# A two-helix minibinder on a STAS/SEC14 domain

The surface this binder covers is formed mainly by one target helix, which exposes hydrophobic side chains among polar and acidic ones, together with neighbouring loop residues and the start of another helix. The target is a STAS/SEC14 domain-containing protein from Flavobacteriaceae, and the minibinder has 63 residues.

Target sequence: MSKPVLESYLSTQILKTYNFKIGDFYFFENFIVVEYAENIVVSMDVLQTIKKIVMQHFPNNKPFGIIVNKIHPFNTVPTDAMKLEKEAPNLVVTAVVSEDFTQTVNFDLENHFFKQINRRLFSNLEEAEKWVNEKIETKKGSLN

Starting design: NPLIREFLKILKILIEYFKEFLKEQKKNNPGGTVDPKAVAKFRKFLKDQAAFYGEQLIELEKQ

Backbone model:
């Protein structure tokens, strides 16, 4: 199981926290860490809630990334995720963090089934943050 | 049939993960054995994933 963000080196860098029944959302300067509740199905309703919060924190198409920290098992409806990604052009990359072999299977099914090239799997938050920040900096450079 | 083709790709992924799971179990256990409870739990997980993604494929066909 992956380490919760509140138990990690990132805990002191959190700018805003949202605690919902569907999960916890931790906002940073350039990315969000999402820790979904156990056994939810992340569908359009869930994703629209996230979109509203994201627009408040990253207005004016500010580039951002998402780190999905899989501290619990859950499923995502791939078609809903794909549709919402088309509506958020400033989402640069999604990192998925998991040490659980079952979540690796889930990641491959999502990625293979729906061919999302902006997603990568990591075994820890540190490597995920490094990758996300690198992609955000590259995106910012290409805009200016 | 495009629906059946996509579902077979899903099954292929799940079968490869099951093979890898068994290989790692045999590698990590004395005598090359597997834990029947771990196998049953992993098999159930794979069956549940197949069912979930099968349902998503059906919903895609309706669109």
């Amino acid at each position: 199981m992956s380490k919760p963000v509140l138990e990690s080196y990132l805990s002191t860098q959190i700018l805003k926290t949202y605690n919902f029944k569907i999960g916890d959302f931790y906002f940073f300067e350039n990315f969000i860490v999402v820790e979904y509740a156990e056994n939810i199905v992340v569908s359009m309703d869930v994703l629209q809630t996230i979109k509203k919060i994201v627009m408040q924190h990253f207005p004016n198409n500010k580039p951002f990334g998402i780190i999905v920290n899989k501290i619990h098992p859950f499923n995502t409806v791939p078609t809903d995720a794909m549709k919402l990604e088309k509506e958020a052009p400033n989402l640069v990359v999604t990192a998925v963090v998991s040490e659980d072999f079952t979540q690796t299977v889930n990641f491959d099914l999502e990625n293979h089934f729906f061919k999302q090239i902006n997603r990568r799997l990591f075994s820890n938050l540190e490597e995920a943050e490094k990758w996300v920040n690198e992609k955000i900096e590259t995106k910012k450079g290409s805009l200016n | 049939n495009p629906l059946i083709r996509e579902f077979l790709k899903i099954l292929k992924i799940l079968i490869e993960y099951f093979k890898e799971f068994l290989k790692e179990q045999k590698k990590n256990n004395p005598g090359g054995t597997v834990d029947p409870k771990a196998v049953a739990k992993f098999r159930k997980f794979l069956k549940d994933q197949a069912a979930f993604y099968g349902e998503q494929l059906i919903e895609l066909e309706k669109q």

All structures and changes in binding described here are computed predictions, none confirmed by experiment.

At the start, the binder's first helix places Ile13 and Leu14 against target Leu109, while its Tyr17 lies along Phe101, Thr104, Val105 and Asp108. The second helix runs from target Phe101 and Thr102, past the Asn75 loop, to Pro78, Thr79 and Phe113. Each trial mutates the working design, the highest-ranked sequence up to that point, and is compared with it.

## Trial 1: E24M + F52W

E24M + F52W is predicted to be advantageous. In the first helix, Glu24 has no stable partner, whereas the methionine reaches target Phe101. In the second, Trp52 keeps the phenylalanine's contacts with target Val41, Asn75, Thr76 and Val77 and adds a hydrogen bond to the Thr76 backbone, something an indole NH can offer and a phenyl ring cannot. Binder Tyr53 also gains a bond to target Asn106. Either mutation could be responsible, and both enter the working design.

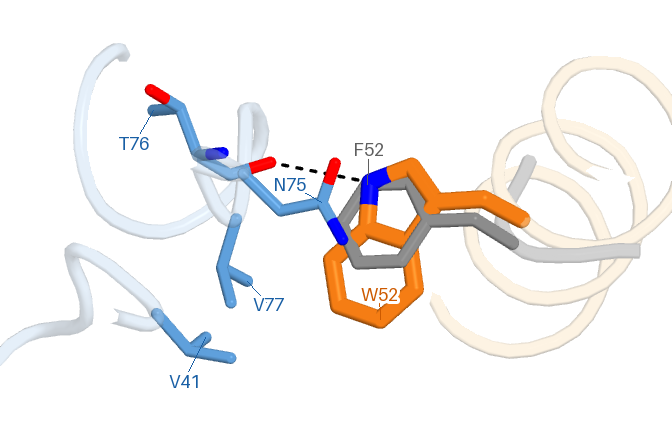
F52W beside target Val41, Asn75, Thr76 and Val77, with the old side chain gray, the new one orange and target residues blue. In every panel, a dashed line is a polar contact in that particular model; a bond that most other predictions lack is treated as absent in the text.

## Trial 2: W52F + Q56H

With W52F + Q56H, the modelled interaction gets weaker. Restoring phenylalanine preserves the loop contacts but removes the bond to the Thr76 backbone. One turn along, His56 keeps the glutamine's contact with target Pro78 and exchanges Phe113 for Val77. The missing backbone bond is a plausible cost, though the histidine may contribute. Neither mutation is kept.

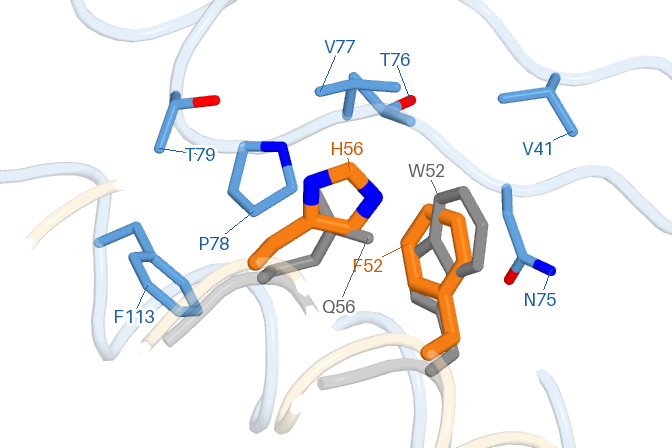
W52F and Q56H near target Val41, Asn75 to Thr79, and Phe113.

## Trial 3: Q49F + Q56E

Q49F + Q56E ranks far worse, and the binder can no longer be placed reliably. In the working design, Gln49 of the second helix hydrogen-bonds to target Asn106 and leans on Leu109, while Gln56 meets Pro78 and Phe113. A phenyl ring cannot replace that bond, and glutamate brings charge to hydrophobic neighbours, but both explanations are conjecture. The pair is discarded.

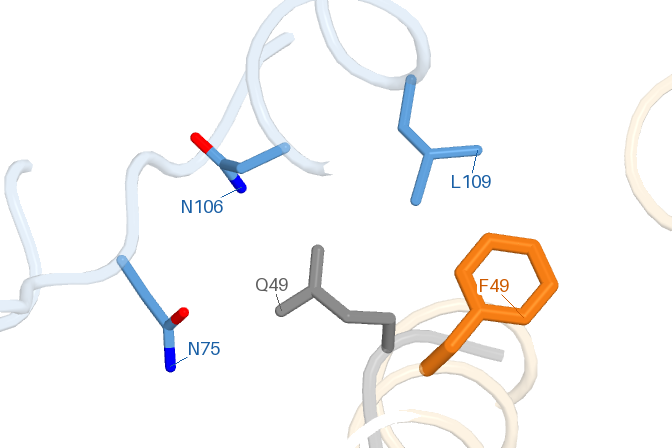
Q49F, with the variant laid onto the earlier design's pose, near target Asn75, Asn106 and Leu109.

## Trial 4: Y17F

Y17F alone is predicted to be severely damaging. The ring still rests against target Phe101, Thr104, Val105 and Asp108, but the hydrogen bond to Asp108 disappears. Since only a hydroxyl has been removed, the likely lesson is that this carboxylate needs a polar partner when the binder covers it. Tyr17 stays.

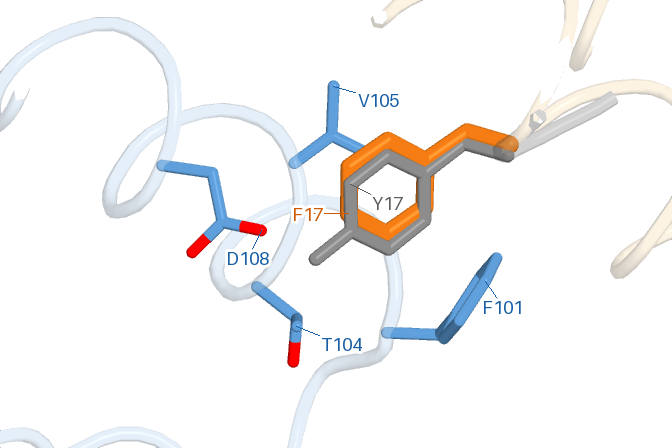
Y17F against target Phe101, Thr104, Val105 and Asp108.

## Trial 5: E6L + F45V

The design carrying E6L + F45V ranks much worse and yields no dependable model of the complex. Leucine cannot make the hydrogen bond that Glu6, early in the first helix, forms with target His112. Valine is much shorter than Phe45, which covers target Thr102 and Val105 from the second helix, and it favors helices less. The two effects cannot be separated, and both mutations are dropped.

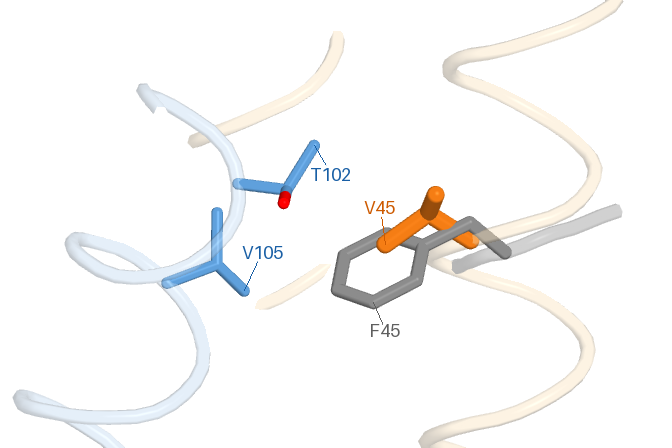
F45V near target Thr102 and Val105.

## Trial 6: F45L

F45L weakens the modelled interaction. Leucine only grazes target Thr102 and loses Val105, which binder Leu46 now contacts. Nearby, binder Gln49 and Tyr53 both lose their bonds to target Asn106, and new bonds elsewhere do not compensate. Hydrophobicity alone seems insufficient here without the reach and flat face of the ring, so Phe45 remains.

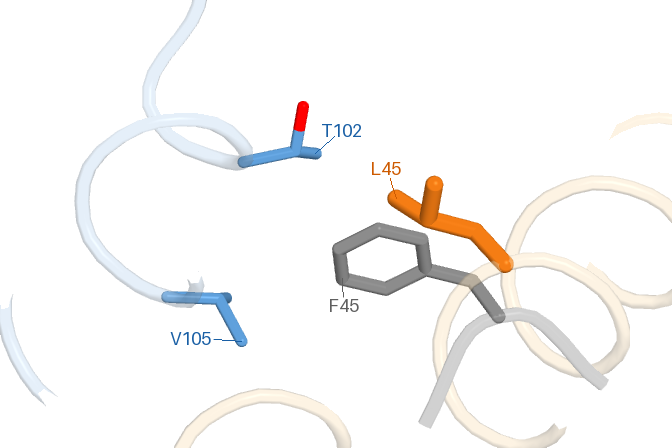
F45L beside target Thr102 and Val105.

## Trial 7: Y17K + L57H + Q63E

Together, Y17K + L57H + Q63E rank worse. Lys17 still touches target Phe101 and Val105, hydrogen-bonds to Thr104 and forms a salt bridge with Asp108. His57 retains the leucine's contact with target Phe113, and the terminal Glu63 turns a glancing contact with target Lys83 into a salt bridge. The new ion pairs may not repay the loss of the tyrosine ring and the hydrophobic leucine. None of the three is retained.

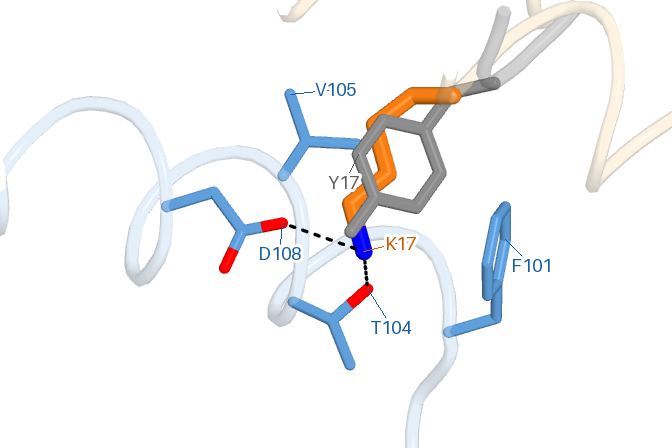
Y17K among target Phe101, Thr104, Val105 and Asp108.

## Trial 8: E6I + F42Y + Q49E

E6I + F42Y + Q49E is predicted to be highly damaging, leaving the binder's position uncertain. Isoleucine cannot bond to target His112 as Glu6 does. Tyrosine adds a hydroxyl where Phe42, in the second helix, meets target Phe101 and Thr102. Glutamate at 49 lacks the glutamine's donor group and brings negative charge toward a helix that already carries Asp108 and Glu110. No single cause can be assigned, and the working design stands.

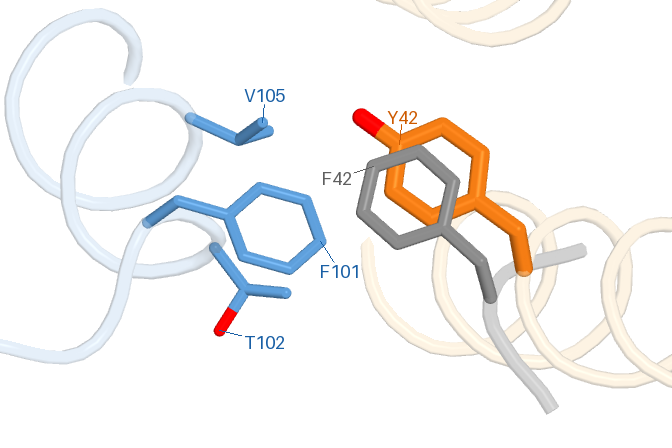
F42Y near target Phe101, Thr102 and Val105.

## Trial 9: F21V + F45Y

After F21V + F45Y, the modelled interaction is much weaker. Val21, in the first helix, contacts target Phe101, which Phe21 only brushes. Tyr45 keeps Thr102 and Val105 and adds a hydrogen bond to the Thr102 backbone. These contacts do not explain the decline. Burying the hydroxyl may be costly, or the smaller valine may loosen the binder's own core. Both are set aside.

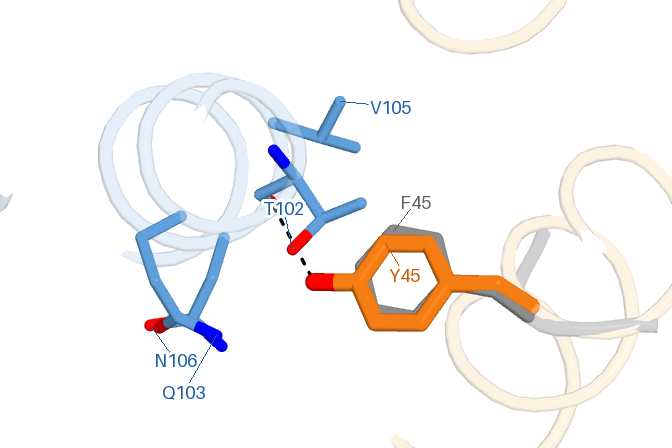
F45Y beside target Thr102, Gln103, Val105 and Asn106.

## Trial 10: I13M + Y17N + Q63Y

The combination I13M + Y17N + Q63Y ranks far worse. Met13 leaves target Leu109 for His112, and Tyr63 finds no lasting partner. Asn17 touches only Val105, giving up Phe101, Thr104 and the bond to Asp108. Asparagine is probably too short to do the tyrosine's job, although the other mutations may share the blame. Nothing is carried forward.

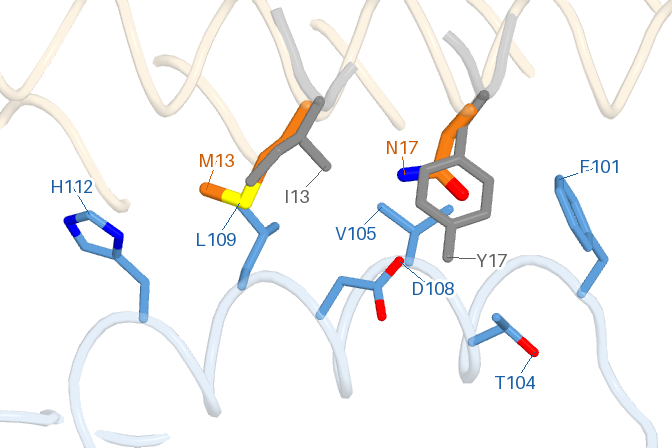
Y17N and I13M near target Phe101, Thr104, Val105, Asp108, Leu109 and His112.

## Trial 11: Q49R + W52F + Q56A

Q49R + W52F + Q56A is predicted to be tolerated, ranking about level with the working design. Arg49 keeps target Leu109 and hydrogen-bonds to Asn75 in place of Asn106. Phe52 loses the Thr76 backbone bond and now touches Asn75 and Pro78, while Ala56 keeps Pro78 but not Phe113. The arginine may offset losses at the other positions. With no net gain, the working design is unchanged.

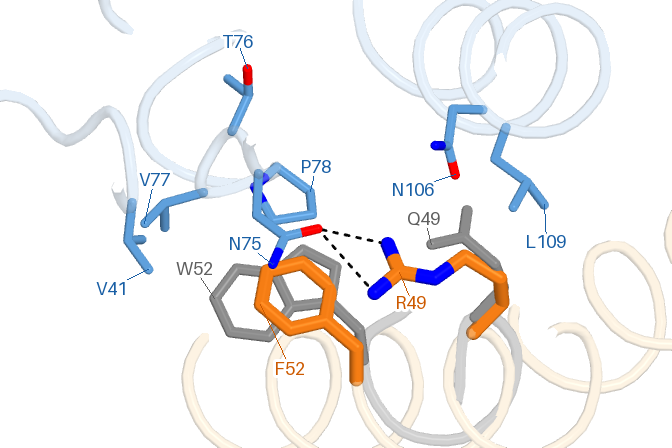
W52F and Q49R near target Val41, Asn75 to Pro78, Asn106 and Leu109.

## Trial 12: F45K

F45K makes the modelled interaction far weaker. The lysine touches target Thr102 and hydrogen-bonds to Asn106, but it loses Val105, and binder Gln49 and Tyr53 lose their own bonds to Asn106. A charged, flexible chain appears to be poor cover for this largely nonpolar spot, and it is not adopted.

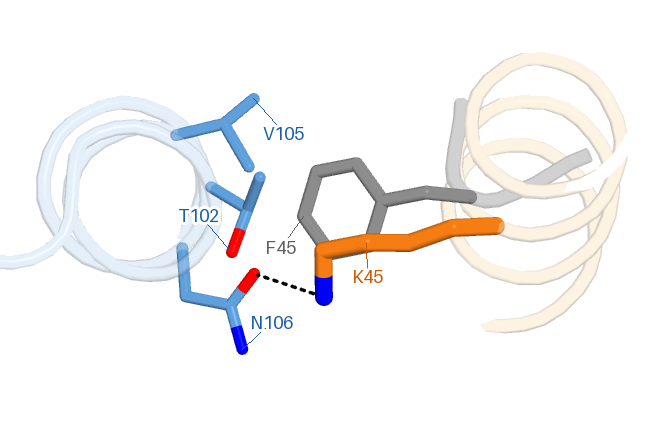
F45K beside target Thr102, Val105 and Asn106.

## Trial 13: F42Y + L60H

F42Y + L60H leaves the ranking essentially unchanged. Tyr42 gives up target Phe101 but hydrogen-bonds to the Thr102 backbone. Late in the second helix, His60 keeps the leucine's contact with target Thr79 and adds Phe114. Gains and losses seem to balance, and neither mutation is kept. The result suggests that F42Y alone does not account for trial 8.

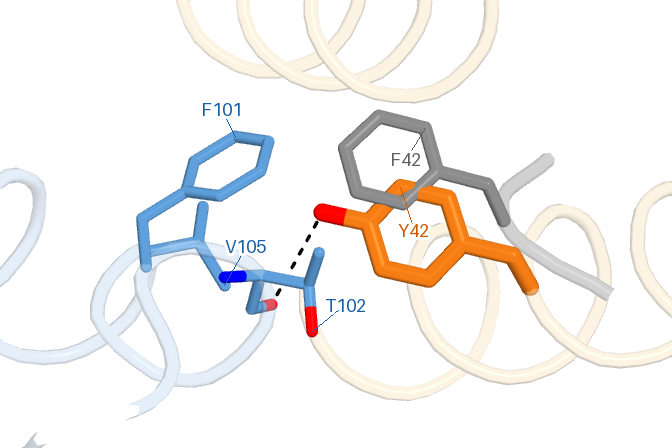
F42Y next to target Phe101, Thr102 and Val105.

## Trial 14: E6D + E16K + Q49R

With E6D + E16K + Q49R, the modelled interaction gets stronger. In the first helix, Glu16 has no consistent target contact, but Lys16 forms a salt bridge with Asp108, complementing the acid without replacing Tyr17. Arg49 again bonds to target Asn75 and lies against Leu109. The shorter Asp6 loses the bond to His112 and only skims it. Added positive charge plausibly suits this acidic helix, though no mutation is isolated. All three join the working design.

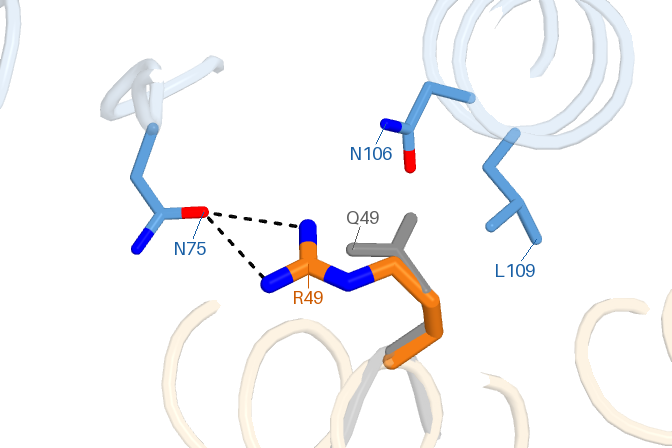
Q49R among target Asn75, Asn106 and Leu109.

## Trial 15: K9A

K9A ranks better. Lys9, in the first helix, lies against target His112, whereas alanine scarcely reaches it. Binder Asp6 now hydrogen-bonds to His112 and contacts Phe113, and Tyr53 gains target Pro78, although Trp52 loses Val77. The small, helix-favoring residue may give Asp6 room to approach. Ala9 is carried forward.

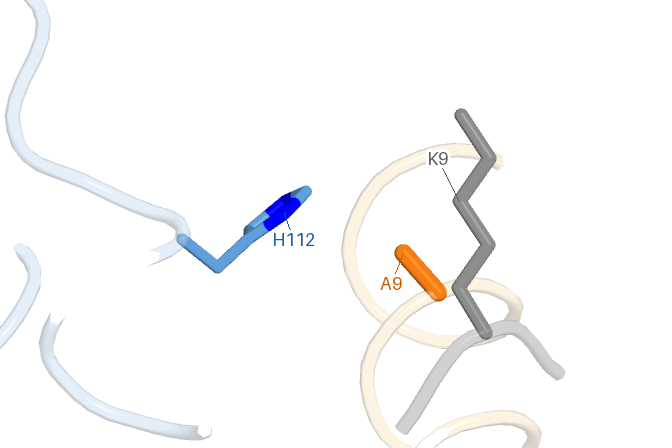
K9A beside target His112.

## Trial 16: F42L + Y53F

F42L + Y53F is predicted to be very damaging. Phe42 covers target Phe101, Thr102 and Val105, but leucine makes only faint contact with Phe101. In the middle of the second helix, Phe53 keeps target Pro78, Leu109 and Phe113 but cannot make the tyrosine's bond to the Glu110 backbone. Either loss could matter, and both mutations are rejected.

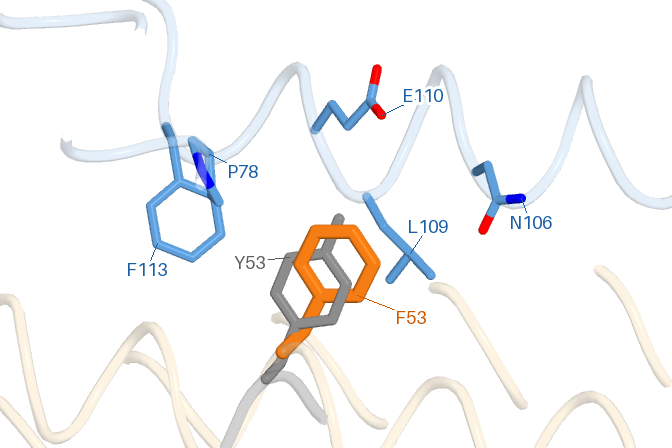
Y53F among target Pro78, Asn106, Leu109, Glu110 and Phe113.

## What the target wants from a binder

The best design is the one from trial 15, carrying E6D + K9A + E16K + E24M + Q49R + F52W. It ranks far better than the start, and its interface is predicted with confidence.

Final design: NPLIRDFLAILKILIKYFKEFLKMQKKNNPGGTVDPKAVAKFRKFLKDRAAWYGEQLIELEKQ

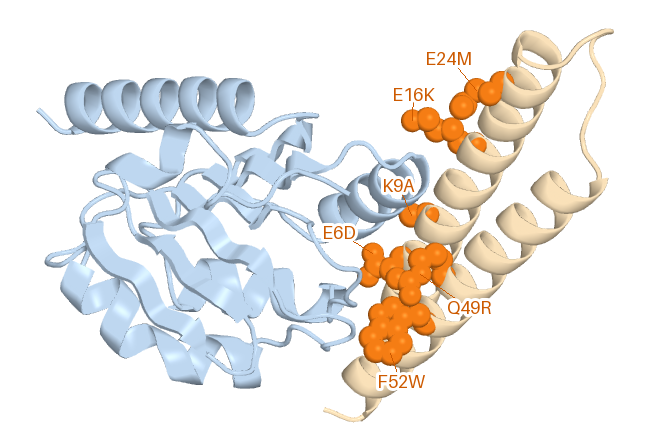
The final complex, with the target pale blue, the binder pale orange and side chains that differ from the start as orange spheres.

The predictions favor aromatic cover over target Phe101, Thr102 and Val105. The clearest evidence is for binder Tyr17, whose hydroxyl bonds to Asp108, and Phe45, where leucine and lysine each rank worse on their own. Position 42 appears to accept phenylalanine or tyrosine. Hydrophobic Ile10, Ile13, Leu14 and Leu57, along with Tyr53, cover target Leu109 and Phe113, and Met24 extends the contact with Phe101.

Around this centre, the favored designs supply matched polar partners: Lys16 for target Asp108, Arg49 for Asn75, Trp52 for the Thr76 backbone, Tyr53 for the Glu110 backbone and Asp6 for His112. Support for these comes from combined mutations, while the benefit of a small residue at 9 is seen in isolation.

The predictions argue against removing the Tyr17 hydroxyl and against shrinking or charging position 45. Less directly, they disfavor leucine at 42 paired with phenylalanine at 53, aliphatic residues at 6, and phenylalanine or glutamate at 49. A new hydrogen bond or salt bridge is no assurance of better predicted binding when it replaces a well-fitted ring.